# A nanobody against an immunity protein 63 domain

The target is an immunity protein 63 domain-containing protein from Bacteroidota, possibly just one domain of it. The site of interest combines a helical face, bearing hydrophobic and acidic side chains, with neighbouring strand and loop residues.

Target sequence: MNLLTTLQQYTSQIMDDPLLSGGQQEQKMIQVFDLCHFIDVYDHSLEIVDYKHKICVVKDRGVRKGIYFCDLIYNTRYCFDKWFYRRENITTTRNQLKIKELWFVSVVESLLSDDLTDSRAFVQKNGVKNLYDQIFYFNFSQSIIKKIN

The binder is a 125-residue nanobody, whose three recognition loops are called CDR1, CDR2 and CDR3.

Starting sequence: QVQLQESGGGLVQAGGSLRLSCAASGRTDGILIMGWFRQAPGKEREFVAAISRYRRSTKYVDSVKGRFTISRDNSKNTVYLEMNSLKPEDTAVYYCGAGTGFNIVRFSPSTVAYWGQGTQVTVSS

Folding the sequences together gives this model.
Amino acid sequence: MNLLTTLQQYTSQIMDDPLLSGGQQEQKMIQVFDLCHFIDVYDHSLEIVDYKHKICVVKDRGVRKGIYFCDLIYNTRYCFDKWFYRRENITTTRNQLKIKELWFVSVVESLLSDDLTDSRAFVQKNGVKNLYDQIFYFNFSQSIIKKIN
Amino acid sequence: QVQLQESGGGLVQAGGSLRLSCAASGRTDGILIMGWFRQAPGKEREFVAAISRYRRSTKYVDSVKGRFTISRDNSKNTVYLEMNSLKPEDTAVYYCGAGTGFNIVRFSPSTVAYWGQGTQVTVSS
Repeated sequence: MNLLTTLQQYTSQIMDDPLLSGGQQEQKMIQVFDLCHFIDVYDHSLEIVDYKHKICVVKDRGVRKGIYFCDLIYNTRYCFDKWFYRRENITTTRNQLKIKELWFVSVVESLLSDDLTDSRAFVQKNGVKNLYDQIFYFNFSQSIIKKIN
Repeated sequence: QVQLQESGGGLVQAGGSLRLSCAASGRTDGILIMGWFRQAPGKEREFVAAISRYRRSTKYVDSVKGRFTISRDNSKNTVYLEMNSLKPEDTAVYYCGAGTGFNIVRFSPSTVAYWGQGTQVTVSS
């Protein structure tokens, strides 16, 4: 599927949703952009299942996977919400969304370098490696994805 | 199917300021990056500044850093270039460009999908 056409379709759905405030529309637009951009850089074969919830769902060759985008600069409320760093909540999310893997994506915007320092510190501080199956650094400005091991 | 209309060019004394605007119309949903390029007579069109449509990422050519500021108003599908401390070397036709790719670092004349008609900026000594 053409990612640009997919993005156009999803942005129209968000803008036409009568239940969303303008602020909610902007936040969901950012999430759709992050998801489409991540797929474009990481693996074009990922199929989007659900982009409207805090945990996006994709199919990776038939396997359902959840993706949580943590924006260290623009959406610190999501990143600091302890809900996403508690095992009970992660377990419930995996069951409710029927996903085999849950991915954490630390989104940053930097033109200078692929410096992982802030993302690594955040991941360590919040025990992300104990809760998520894959952890990524995602530099949105440079279109660079790296695993945080 | 996307049209870009620049405005705000003109003649200004060195050290002066101008604000350029670029309004996008048509099927703008696929526009992910907008920015400004400039072309002086006998030279190639060069990148000046760009901004992500849905993120705060901006990029500037080194010669304008600290003097020019790019901004956007998504409710009007418009980007702005505030040009301060203008120099005669800034004299050029300024073009608005729009791209459909995600990577702002690689936004260049070759990745622009839609061009405006251009607006003349002339900086006199």

Residues are numbered sequentially along each chain, without an antibody numbering scheme. All structures here are predicted, and every verdict on binding is computed from them rather than measured. Each mutant is made from, and compared with, the best design so far, called the working design.

## CDR2 and CDR3 against the target

Once asparagine in place of Arg55 and glutamine in place of Ile104 are introduced, the nanobody is predicted to become a far weaker binder. In the starting design, Arg55 of CDR2 forms salt bridges with the target's Asp34, Asp71 and Glu109 and lies against its Phe140, while Ile104 of CDR3 rests on target Ser141. The mutant cannot be placed reliably on the target. Asparagine is short and uncharged, so lost salt bridges are a plausible cause, though either replacement could contribute.

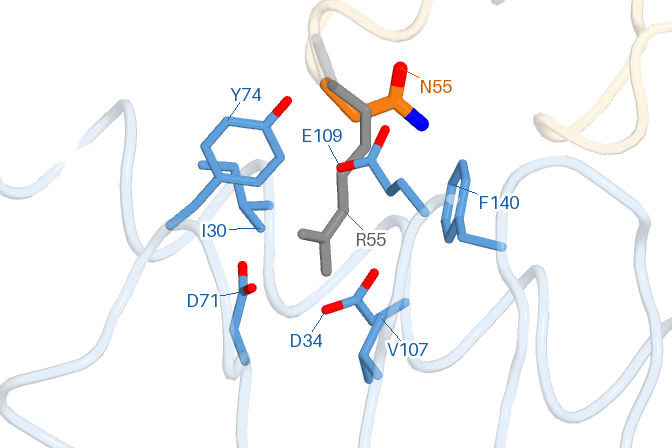
Asparagine in place of Arg55, overlaid on the earlier design's pose near target Asp34, Asp71 and Glu109, with the old side chain gray, the new one orange and target residues blue. Here and below, any dashes link polar atoms that lie close in one sampled model; a bond that most other predictions lack is treated as absent in the text.

Summary for threonine in place of Ser57: a neutral change in predicted binding. Both residues hydrogen-bond to the target's Glu109 and Ser141, as threonine keeps serine's hydroxyl. The larger residue also touches target Leu111, and binder Arg55 gains a contact with target Ile30, but these bring no clear benefit. Serine stays in the working design.

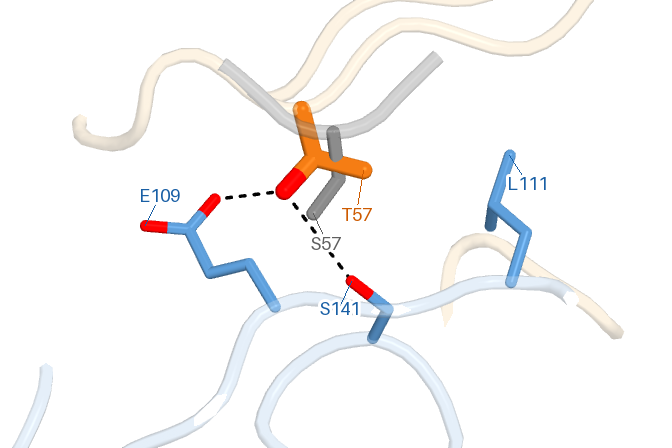
Threonine in place of Ser57, with target Glu109, Leu111 and Ser141.

If the binder takes lysine in place of Tyr54 and histidine in place of Phe102, binding is expected to go down sharply. Tyr54 lies on the target's Met29 and Phe33, and Phe102 sits among its Leu7, Phe33, Cys36, His37 and Asp40. No dependable pose emerges for the mutant. A charged chain and a smaller, polar ring probably cover this largely hydrophobic surface poorly, but their effects cannot be separated.

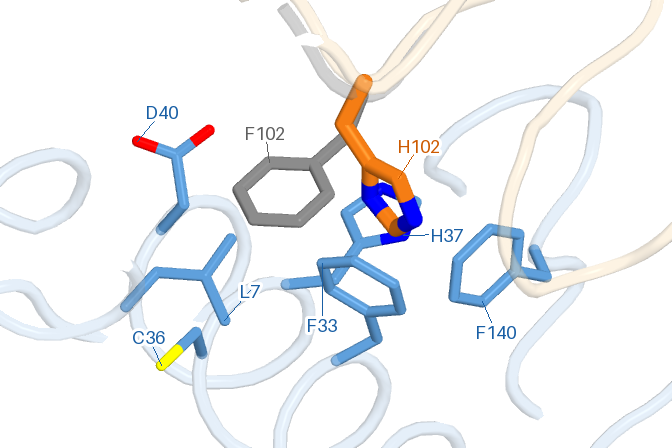
Histidine in place of Phe102, overlaid on the earlier design's pose among target Leu7, Phe33, Cys36, His37 and Asp40.

The model says glutamate in place of Arg56 weakens the interface with the target. The new residue still leans on target Tyr74 and adds a backbone hydrogen bond to target Glu109, but binder Asn103 loses its contacts with target Gln142 and Ser143. Reversing a positive charge near an acidic patch may be unfavourable, and the cost seems to extend into CDR3.

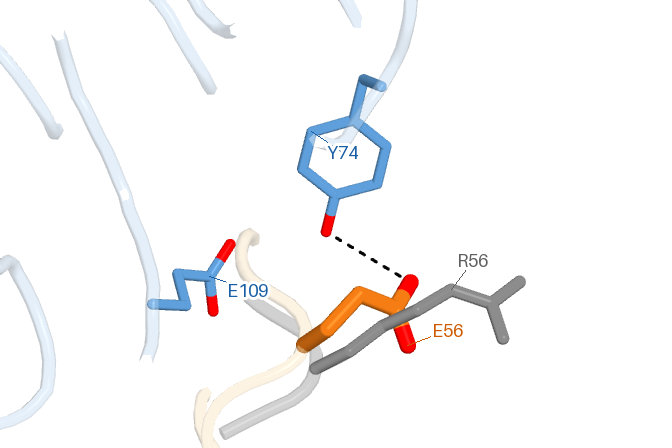
Glutamate in place of Arg56, with target Tyr74 and Glu109.

Once it carries tyrosine in place of Arg55 and isoleucine in place of Phe102, the nanobody becomes a much weaker binder in the prediction. Its position on the target is uncertain, so only the old contacts offer guidance. Tyrosine cannot reproduce arginine's salt bridges, and isoleucine, although hydrophobic, lacks the flat ring that lay against the target's helices. Either loss could matter.

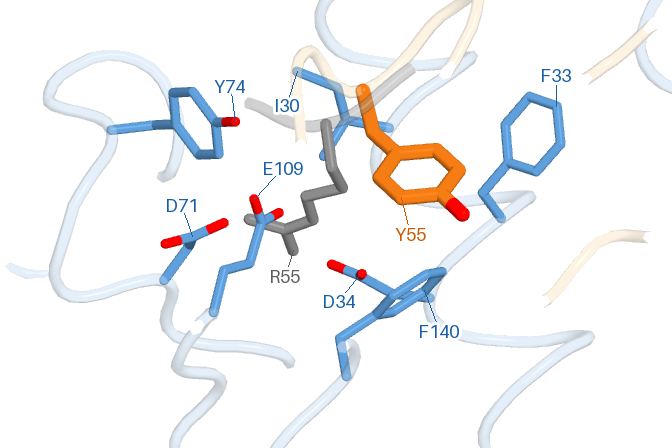
Tyrosine in place of Arg55, near target Asp34, Asp71, Glu109 and Phe140.

Summary for threonine in place of Val105: no real change in computed binding. This CDR3 valine contacts the target's Leu111, Ser141 and Gln142 and shares a backbone hydrogen bond with Ser141. Threonine, similar in shape but more polar, only grazes them, which suggests that these contacts contribute little. The working design keeps valine.

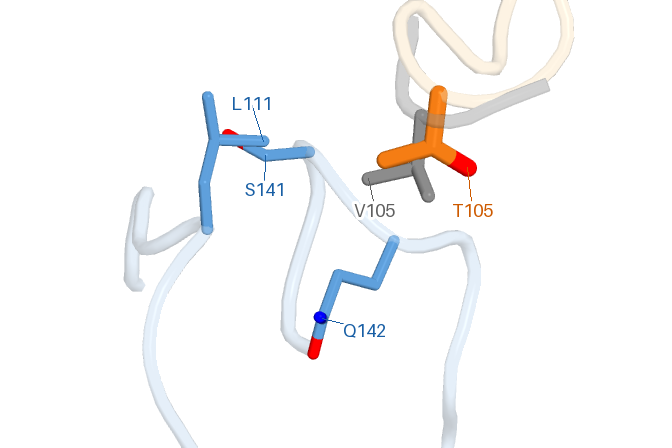
Threonine in place of Val105, with target Leu111, Ser141 and Gln142.

If glutamine is put in place of Ser57, predicted binding goes down. Serine hydrogen-bonds to target Glu109 and Ser141, whereas the mutant has no trustworthy pose. Since threonine is tolerated here, the likely trouble is that glutamine is too long for a spot suited to a small hydroxyl-bearing residue.

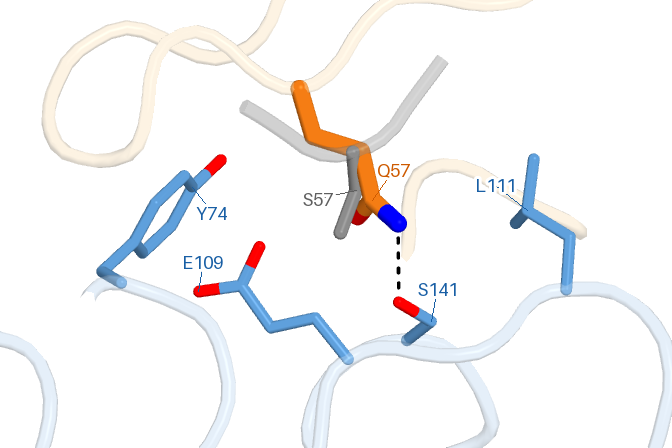
Glutamine in place of Ser57, with target Tyr74, Glu109, Leu111 and Ser141.

According to the model, asparagine in place of Arg55 with valine in place of Thr58 greatly weakens the interface. Binder Thr58 only brushes target Leu111, while Arg55 engages the acidic cluster, and the mutant's own contacts cannot be read with confidence. Arg55 has not been replaced alone, but large losses alongside different partner replacements point to its importance.

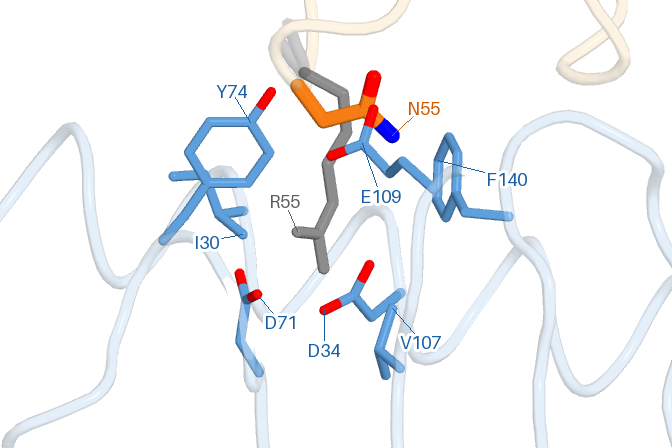
Asparagine in place of Arg55, overlaid on the earlier design's pose near target Asp34, Asp71, Glu109 and Phe140.

Once lysine in place of Tyr54 and threonine in place of Asn103 are introduced, the binder is predicted to hold more weakly. Tyr54 covers target Met29 and Phe33, while Asn103 hydrogen-bonds to the backbone of target Gln142 and touches Ser143 beside it. With no reliable placement for the mutant, losing the ring and shortening the polar side chain are both possible explanations. The starting sequence remains the working design.

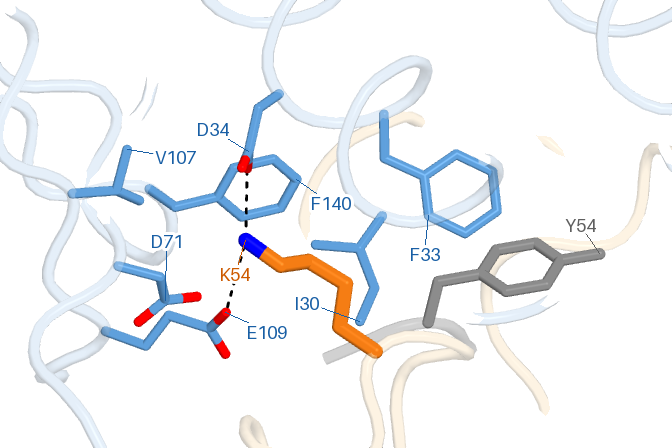
Lysine in place of Tyr54, with target residues including Ile30, Phe33 and Asp34.

## CDR1 and the flanks of CDR2

Summary for asparagine in place of Asp29 with glutamine in place of Ser52: a predicted improvement. In CDR1, Asp29 simply rests against target Gln8. Asn29 keeps that contact and hydrogen-bonds to the Gln8 backbone and to target Thr11 and Ser12, plausibly because an amide can donate hydrogen bonds that a carboxylate cannot. In CDR2, Gln52 settles against target Phe140, which serine hardly reached. Either may supply the gain, and both enter the working design.

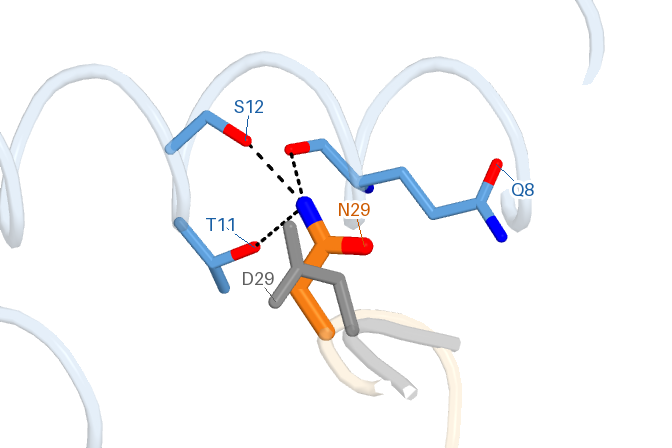
Asparagine in place of Asp29, with target Gln8, Thr11 and Ser12.

If glycine is put in place of Lys59, binding is expected to fall. The lysine lies against target Leu111, a contact that all but vanishes with glycine. Lysine's hydrocarbon stem can shield a hydrophobic neighbour, and glycine may also loosen this end of CDR2.

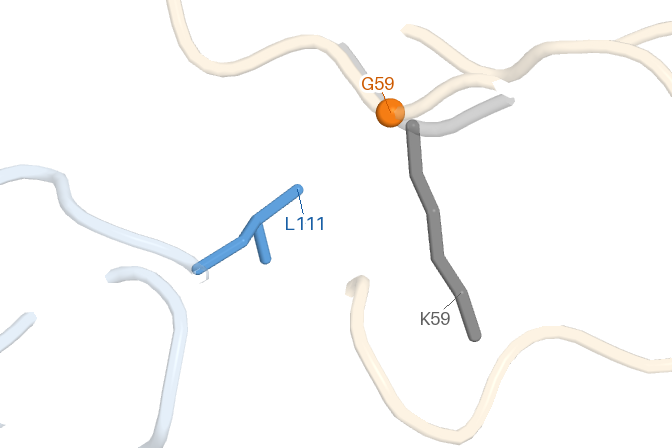
Glycine in place of Lys59, with target Leu111.

The model says aspartate in place of Gly30, together with threonine in place of Ser57, strengthens the interface. Binder position 30 scarcely meets target Leu4 and Gln8 before or after. Position 57 trades its hydrogen bonds to target Glu109 and Ser141 for contact with Phe140. Elsewhere, binder Leu32, Tyr54 and Arg55 gain contacts with target Leu4, Thr11 and Ile30 respectively, while binder Asn29, Gln52 and Arg55 give up contacts with target Ser12, Phe140 and Glu109.

This looks like a small shift toward the helices. Threonine alone was neutral in the starting design, so the gain may depend on Asp30, on the pair or on the changed background. Both replacements are carried forward.

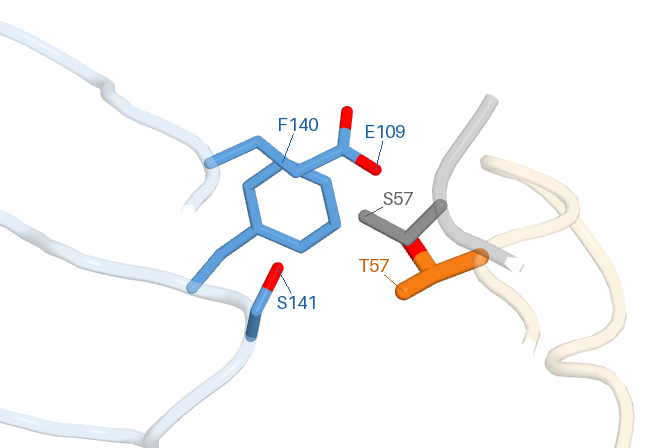
Threonine in place of Ser57, with target Glu109, Phe140 and Ser141.

## The helical face and its neighbouring loop

Once serine in place of Thr57 and aspartate in place of Asn103 are introduced, the nanobody becomes a weaker binder in the model. Ser57 recovers a hydrogen bond to target Glu109, and binder Arg55 gains a salt bridge to it. However, Asp103 loses asparagine's hydrogen bond and close contact with target Ser143, and binder Thr100 parts from target Leu4. A negative charge may be unwelcome near target Asp40, although this pair does not isolate that effect.

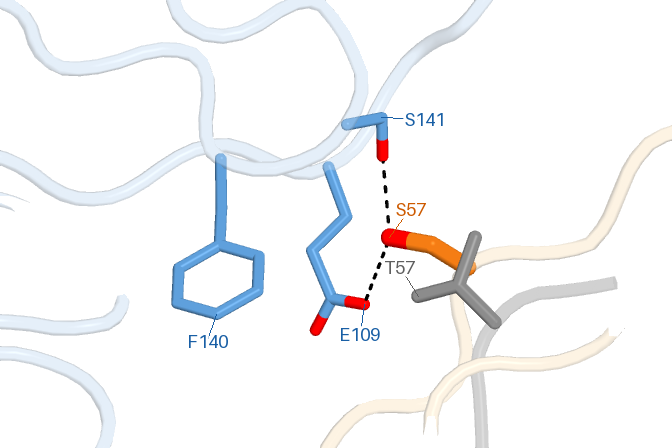
Serine in place of Thr57, with target Glu109, Phe140 and Ser141.

Summary for glutamine in place of Leu32 with serine in place of Thr57: a large predicted setback. Leu32 of CDR1 nestles against the target's Leu4, Leu7 and Phe33, of which glutamine retains only Phe33. Ser57 again exchanges target Phe140 for Glu109. Binder Tyr54 loses target Thr11, and binder Arg55 swaps target Ile30 for Val107. A polar amide on a hydrophobic patch is a likely cause, though serine may share the blame.

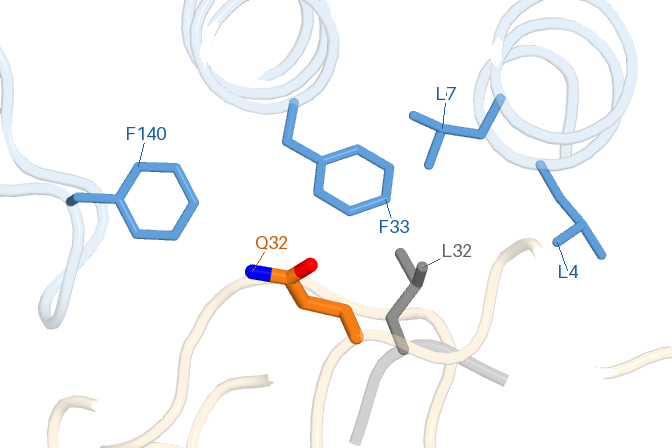
Glutamine in place of Leu32, with target Leu4, Leu7, Phe33 and Phe140.

If glutamine is put in place of Asn103, predicted binding goes up greatly. Asparagine touches and hydrogen-bonds to target Ser143. Glutamine stays against Ser143, but hydrogen-bonds to target Asp40 instead and also meets Val41. Its extra methylene apparently carries the same neutral amide far enough to reach the helix. This replacement is made alone, so it earns the credit, and it joins the working design.

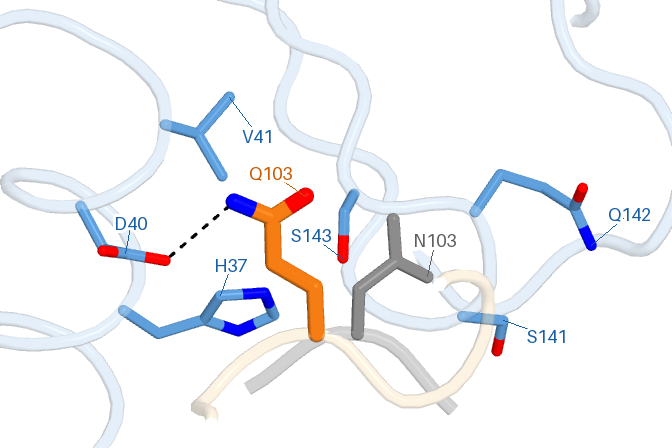
Glutamine in place of Asn103, with target residues including Asp40, Val41 and Ser143.

The model says arginine in place of Tyr54 weakens the interface. Arginine still lies on target Met29 and Phe33 but loses Thr11, and neighbouring binder Arg55 loses target Ile30. As the lysine mutants also suggest, a flexible, positively charged chain seems a poor substitute for a ring here. Tyrosine stays.

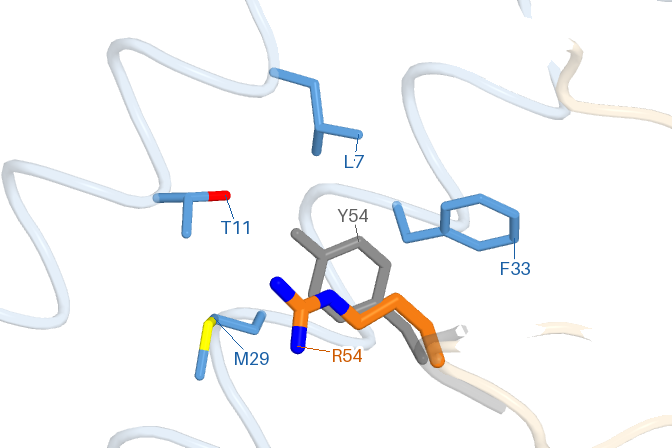
Arginine in place of Tyr54, with target Leu7, Thr11, Met29 and Phe33.

## The whole interface

The best design overall carries Asn29, Asp30, Gln52, Thr57 and Gln103. It is predicted to bind far better than the start, with a confidently modelled interface. Some contacts have moved along the way: binder Asp30 now touches target Leu4 and hydrogen-bonds to Gln8, binder Gln52 rests on target Phe33, and Asn29 is no longer among the binder's main contacts.

Final sequence: QVQLQESGGGLVQAGGSLRLSCAASGRTNDILIMGWFRQAPGKEREFVAAIQRYRRTTKYVDSVKGRFTISRDNSKNTVYLEMNSLKPEDTAVYYCGAGTGFQIVRFSPSTVAYWGQGTQVTVSS

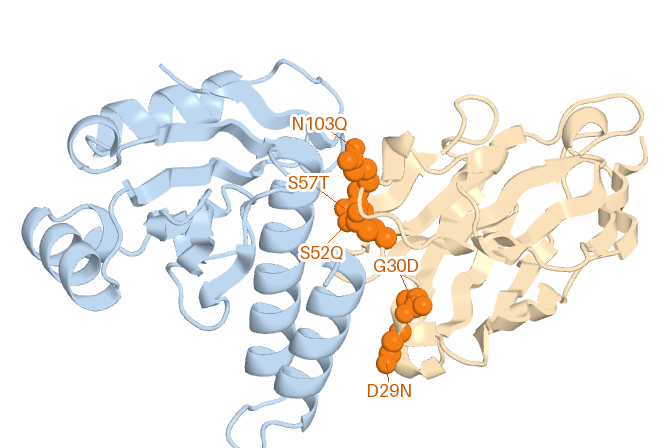
The final complex, with the target pale blue, the binder pale orange and side chains that differ from the start as orange spheres.

The predictions favour a binder that covers the target's hydrophobic face around Leu4, Leu7, Met29 and Phe33, using leucine at position 32 and aromatic rings at 54 and 102. They favour arginine at 55, paired with target Asp34 and Asp71, and a long neutral amide at 103 that reaches target Asp40. Binder position 57 suits a small hydroxyl-bearing residue, 59 does better with lysine than glycine, and 105 tolerates threonine.

They disfavour positive charge at binder position 54, glutamate at 56 and glutamine at 57. On the less direct evidence of paired replacements, they also argue against removing Arg55 or Phe102, making position 32 polar, or putting an acid at 103.